# Shaping a minibinder for a bacterial Dabb family protein

Our target is a bacterial Dabb family protein.

Target sequence: MNRRSFFPALAGLLGAAGAVSTVRAQAPAAAGAGPIVLYCDLAVDPAREQEMLQAFRTVFKPTAQRHKGYIDLKMLKLRTVLQGGPKPPPGVNYRFQLTYENEDLRQNWVKSDDHQRVWPLIENTVLNKDYIVLLTDSV

Starting binder: DEEEKKELLELYEFFLKVFTRNIKEDEKEIEKYKNDEKLYKFYMNRKEIMKDLKKEAEKAIEELLSQ

Co-folded model of the target and the binder:
Amino acid sequence: MNRRSFFPALAGLLGAAGAVSTVRAQAPAAAGAGPIVLYCDLAVDPAREQEMLQAFRTVFKPTAQRHKGYIDLKMLKLRTVLQGGPKPPPGVNYRFQLTYENEDLRQNWVKSDDHQRVWPLIENTVLNKDYIVLLTDSV
Amino acid sequence: DEEEKKELLELYEFFLKVFTRNIKEDEKEIEKYKNDEKLYKFYMNRKEIMKDLKKEAEKAIEELLSQ
């Protein structure tokens, strides 16, 4: 097997902070060329919540950060619903929020061997795998 | 250093348990969906991924203990 080990994210994270020496002045982005944000509204099994958080913090997010186009990733715990018509689907307790430069680069991440290997660690903790996935444009 | 080794070992053993449980869960879904070709193939692939991750965790533990 010539793939990278699943665990280099843990061991190499400290070493991956090596010298970043490139500084480039960039022209302003074209109008309407803002980043995209993907949302997954997850009903994480309460009995597996700490499993999900450990996998997210120690494996999934560090892996995602290494892929081209990555901007930001947050796992947001639902505190309360303040207002709205339709309720969230039953049991939704987390929102996975991924910000990417564009959809083509996000598609490369989703299709990557890395994603195929690490997303199941999050998804397998979810009670209903038919969760809502929203793709949005920053305006 | 020795505390870091202990923390890594605990983390790897945690994931080894997770992968082992996920393999068993995937086997249940494979049997459940044996007549649904799309879902059968989906869970077969998930099981293979978990098996590969389990082997990687076992190797990482072995290497850590050999230091």

Every structure and change in binding here is predicted by a computational model, not measured.

## The polar edges

We begin with M44K, on the binder's second helix, where Met44 has no lasting contact with the target. Predicted binding is essentially unchanged. The lysine finds no partner either, which probably explains the indifference, and the starting design remains our reference.

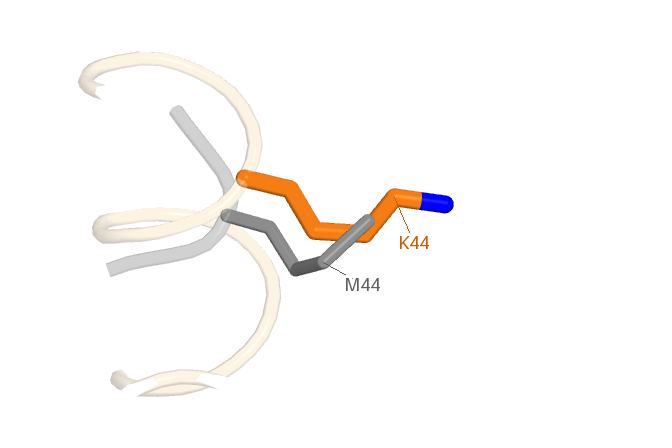
M44K, with the old side chain gray and the new one orange; target residues, blue in other close-ups, are too distant to appear. These views use one predicted model apiece and draw its polar contacts as dashes; only those that persist from model to model count as bonds in the text.

Now take E25D, on the first helix, where Glu25 forms a salt bridge with target Arg48. This variant is expected to be a stronger binder and becomes the reference. Asp25 keeps the bridge while the binder shifts: its Arg21 settles against target Arg48, its Glu29 pairs with target Lys129, and its Asn45 hydrogen-bonds to target Gln116. The shorter acid may favor this seating, despite some lost packing along the second helix.

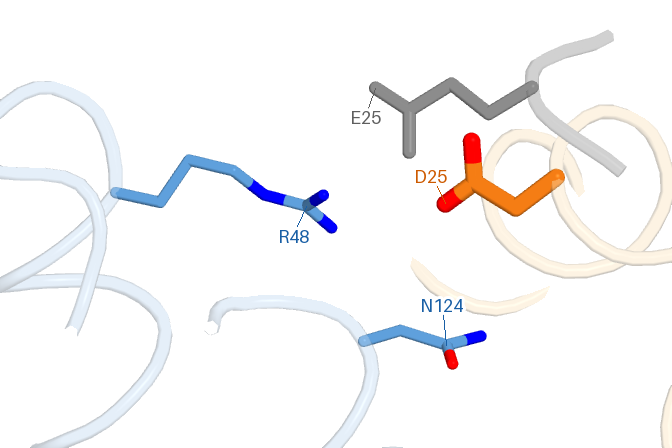
E25D beside target Arg48 and Asn124.

Next we pair E56R with A57D. In the reference, Glu56 rests against target Leu13, and Ala57 has no regular partner. Predicted binding is reduced, so neither mutation stays. The binder moves, Asp57 engages nothing, and Arg56 lies near target Arg117. Repulsion between the arginines is plausible, though we cannot separate the two mutations.

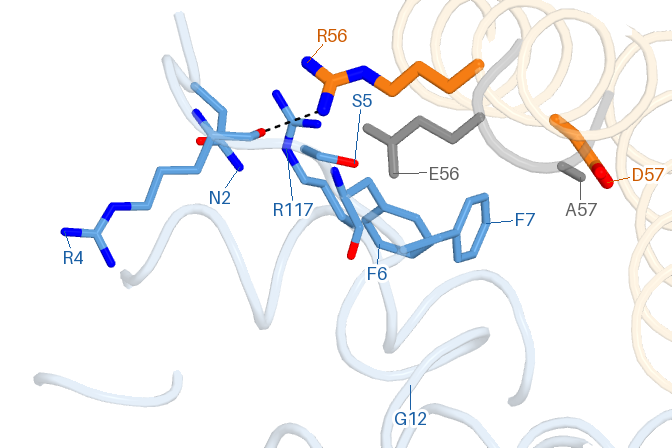
E56R and A57D, with target residues including Phe6, Phe7 and Arg117.

## The middle of the first helix

Binder Phe15 nestles against target Leu10, Ala55 and Val59. What happens with F15A? Predicted binding is sharply reduced, and we keep the phenylalanine. The variant cannot be placed reliably on the target, so we have no new contacts to read. Presumably a methyl group cannot cover the hydrophobic patch that the ring does.

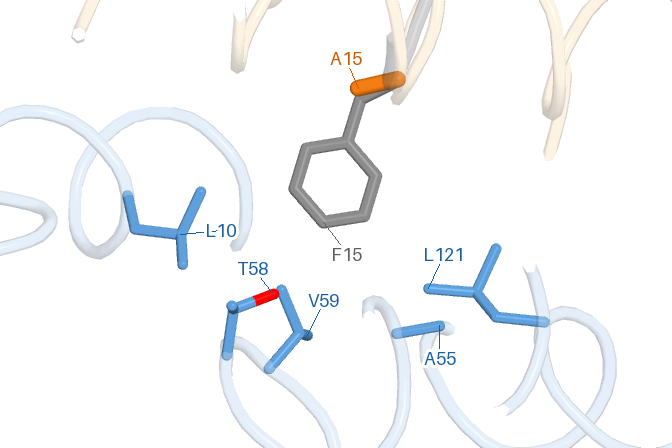
F15A laid onto the reference pose, among target Leu10, Ala55, Thr58, Val59 and Leu121.

Consider N22W together with D25E. Asn22 hydrogen-bonds to target Asn124, while Asp25 pairs with target Arg48. Predicted binding is about the same, and the reference stands. In a shifted pose, Trp22 lies against target Arg48 and Asn124 and hydrogen-bonds to target Glu51, but Glu25 has no salt bridge, and links to target Lys129 and Gln116 disappear. Gains and losses may cancel.

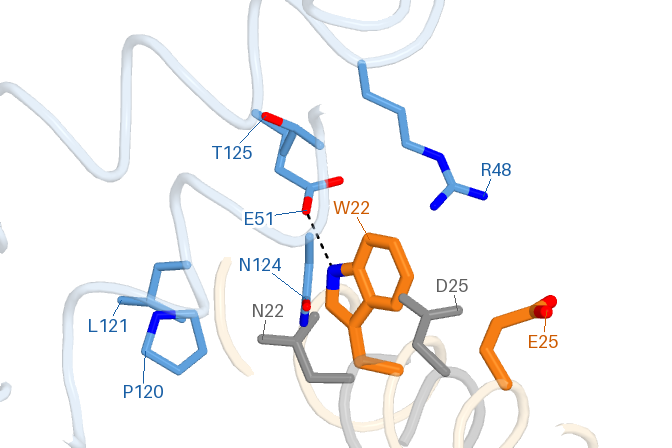
N22W and D25E, with target residues including Arg48, Glu51 and Asn124.

With V18N we change a valine that leans on target Glu51. We expect a much weaker binder, so Val18 stays. No dependable bound arrangement emerges. Although its neighbor is charged, the valine probably supplies snug nonpolar packing, and an amide would be costly to bury without good hydrogen bonds.

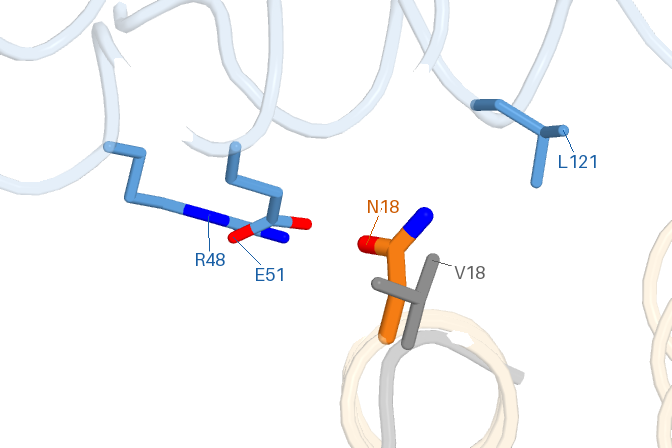
V18N superimposed on the reference pose, near target Arg48, Glu51 and Leu121.

## Facing the target's N-terminal stretch

E4D shortens a glutamate that only grazes target Asn2 and Arg4. Predicted binding is improved, and Asp4 joins Asp25 in the reference. The aspartate itself holds no persistent contact, but the binder repositions, bringing its Leu8 against target Ala11 and its Leu11 against target Leu10 and Thr58. The benefit may come from that packing; the contacts do not explain why the pose moves.

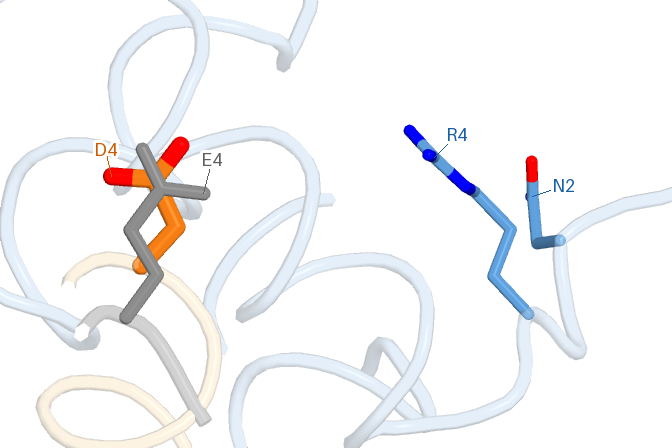
E4D with target Asn2 and Arg4.

Now we combine L8A and L53F. Leu8 touches target Ala11 and Leu14, and Leu53 touches target Phe6 and Arg117. The variant is expected to be a weaker binder and is set aside. In its altered pose, Ala8 merely brushes target Phe6, while Phe53 meets target Leu10, Arg117 and Leu121. Binder Tyr12 also loses a hydrogen bond to the backbone of target Phe7. Either the smaller residue or the bulkier one could be unsettling the fit.

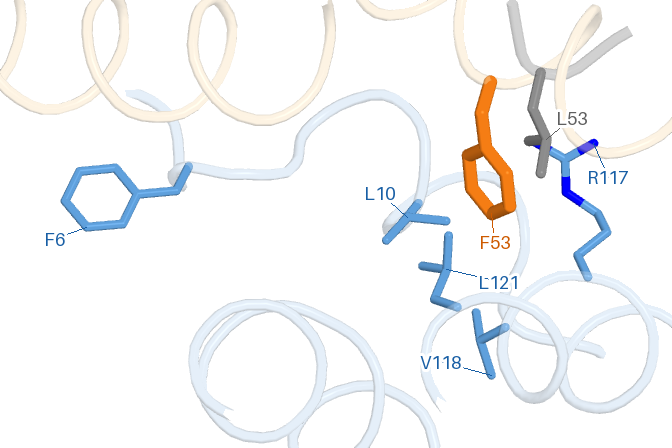
L53F amid target Phe6, Leu10, Arg117, Val118 and Leu121.

## The salt bridges to target Arg48 and Glu123

Here is D25E alone, lengthening the aspartate that pairs with target Arg48. Predicted binding is reduced, and Asp25 is retained. Glutamate still makes the bridge, but binder Asn22 loses its hydrogen bond to target Asn124, and binder Glu29 parts from target Lys129. With the charge identical, length seems to matter through how the neighbors line up.

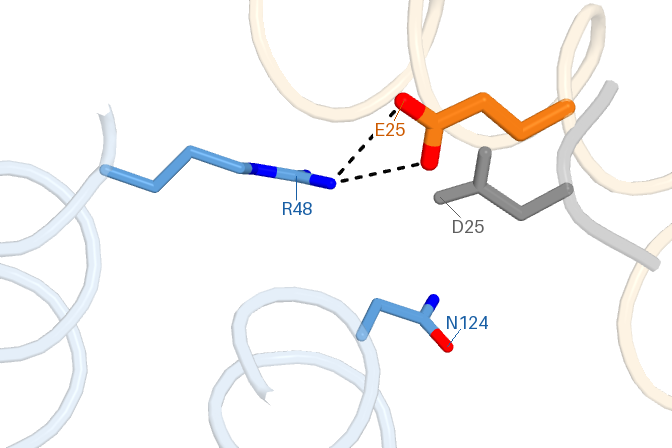
D25E next to target Arg48 and Asn124.

D25W and R46Y put aromatic rings in place of Asp25, the partner of target Arg48, and Arg46, which lies on target Pro120 and pairs with target Glu123. The result is expected to be a far weaker binder, and we keep neither. There is no trustworthy pose to inspect. Removing both charges plausibly hurts, but we cannot apportion the blame.

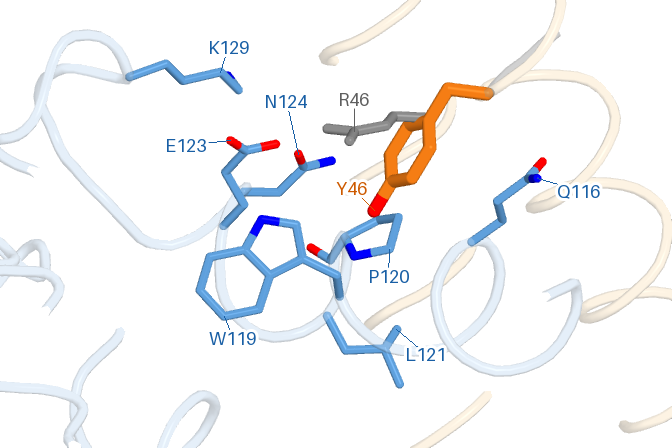
R46Y overlaid on the reference pose, with target residues including Pro120 and Glu123.

## The hydrophobic flank

The next variant carries D4E and A57L. Asp4 has no stable partner, and Ala57 sits against target Phe7. Here predicted binding is reduced, leaving the reference as it is. Glu4 remains unengaged and Leu57 still meets target Phe7, but binder Leu11 and Phe15 give up some packing. Undoing the earlier E4D could account for this, so we cannot single out the leucine.

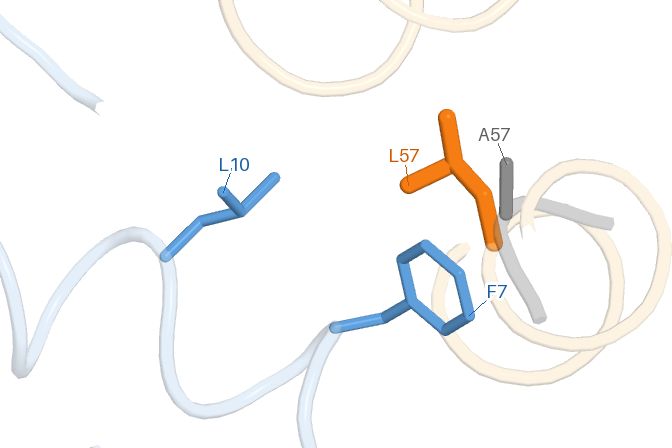
A57L alongside target Phe7 and Leu10.

What about L8A by itself, trimming the leucine that contacts target Ala11 and Leu14? This is expected to be a weaker binder, so Leu8 stays. Alanine no longer reaches the target, and binder Phe15 and Ala60 lose touch with target Leu121 and Phe7, respectively. In this pose, the leucine's hydrophobic reach appears useful.

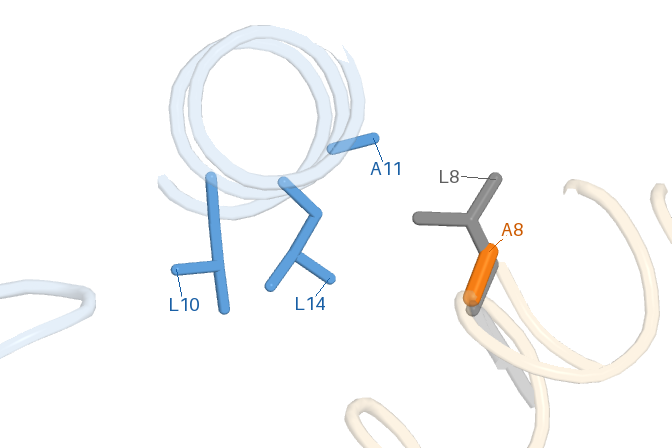
L8A facing target Leu10, Ala11 and Leu14.

## Around target Arg48 and Asn124

R21S replaces an arginine in mixed surroundings: it forms a salt bridge with target Glu51, yet lies against the like-charged target Arg48. Predicted binding is greatly reduced, and we keep Arg21. Serine makes no sustained contact, suggesting that the arginine's bridge and packing outweigh any repulsion.

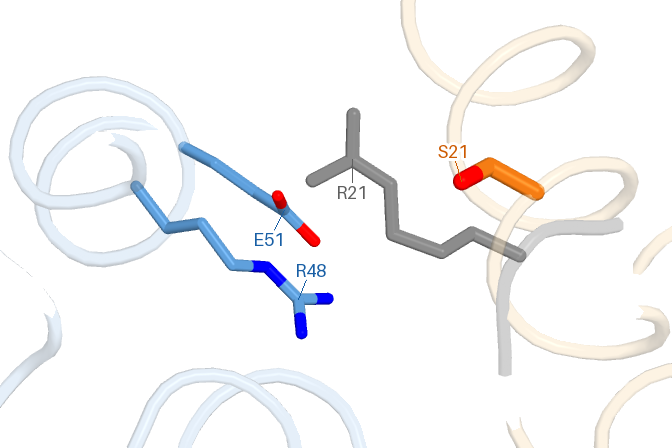
R21S with target Arg48 and Glu51.

D25L swaps the acid paired with target Arg48 for a nonpolar side chain of similar shape. We expect a much weaker binder, and the reference holds. Leu25 hardly reaches that arginine, while farther away binder Leu8 leaves target Ala11 and binder Tyr12 loses its backbone hydrogen bond to target Phe7. A hydrophobic group probably suits this charged neighborhood poorly.

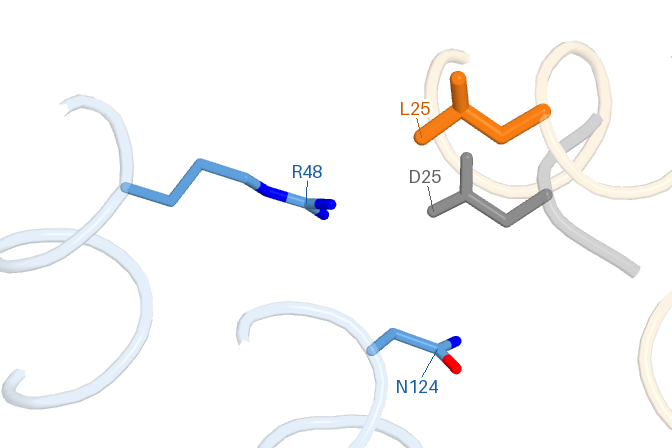
D25L near target Arg48 and Asn124.

Now take D26Y with N45K. Asp26 only skims target Asn124, as Asn45 does target Gln116. Predicted binding is improved, and both mutations enter the reference. Tyr26 hydrogen-bonds to target Asn124 and Lys45 to target Gln116, so longer reach may be the advantage, though neither mutation is tested alone. Binder Met50 gains packing against target Leu121 as binder Phe15 loses it. Notice also that Asp25 gives up its salt bridge, and Leu8 its contact with target Ala11.

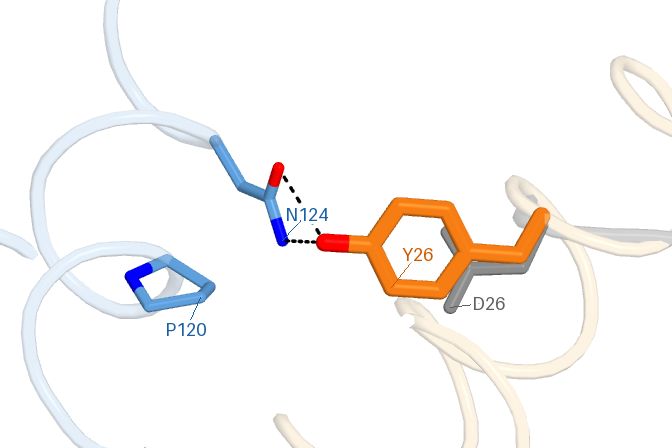
D26Y, with the old binder laid onto the new pose, beside target Pro120 and Asn124.

## The start of the first helix

We try L8A in this reference, where Leu8 makes only glancing contact with target Phe6. Predicted binding is effectively unchanged, and the mutation is not adopted. Ala8 has no consistent partner. The same mutation is costly when the leucine is well packed, so here there is probably little left to lose.

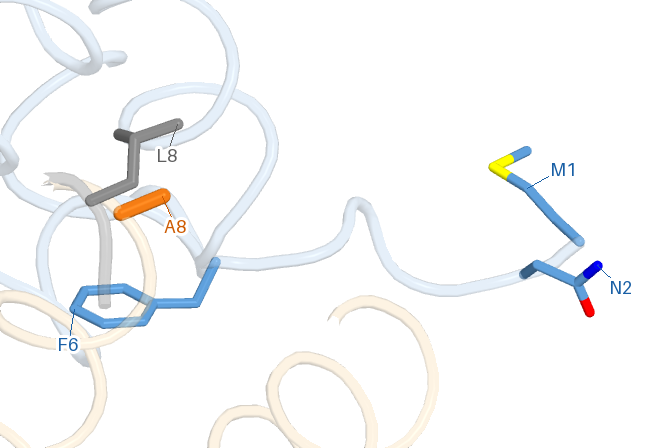
L8A with target Met1, Asn2 and Phe6.

## The whole interface

The best design carries E4D, E25D, D26Y and N45K, and is expected to be a much stronger binder than the starting design.

Its sequence: DEEDKKELLELYEFFLKVFTRNIKDYEKEIEKYKNDEKLYKFYMKRKEIMKDLKKEAEKAIEELLSQ

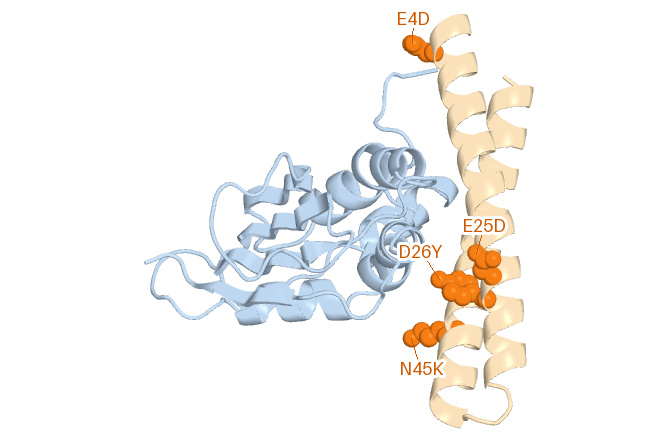
The final complex, with the target pale blue, the binder pale orange, and side chains that differ from the start as orange spheres.

So what does this target want? The predictions favor a hydrophobic face on the first helix: a large ring at Phe15 against target Ala55 and Val59, and a compact nonpolar residue at Val18. Binder Leu11, Tyr12, Phe14, Phe19, Ile49 and Met50 extend the modelled packing across both helices, although none is mutated here.

Around that core, they favor Arg21 reaching target Glu51, and short acids at binder positions 4 and 25. In the final model Asp4 pairs with target Arg3, while Asp25 lacks its earlier bridge, so its value may lie partly in seating the helix. Tyr26 and Lys45 are favored as a pair, offering hydrogen bonds to target Asn124 and Gln116. Binder Arg46 and Glu56 complement target Glu123 and Arg117, though each is changed only alongside another residue.

The predictions argue against shrinking Phe15 or Arg21, making Val18 polar, putting a hydrophobic residue at position 25, and probably placing positive charge beside target Arg117. At the margins, as Leu8 shows, a side chain's predicted worth depends on how the rest of the binder sits.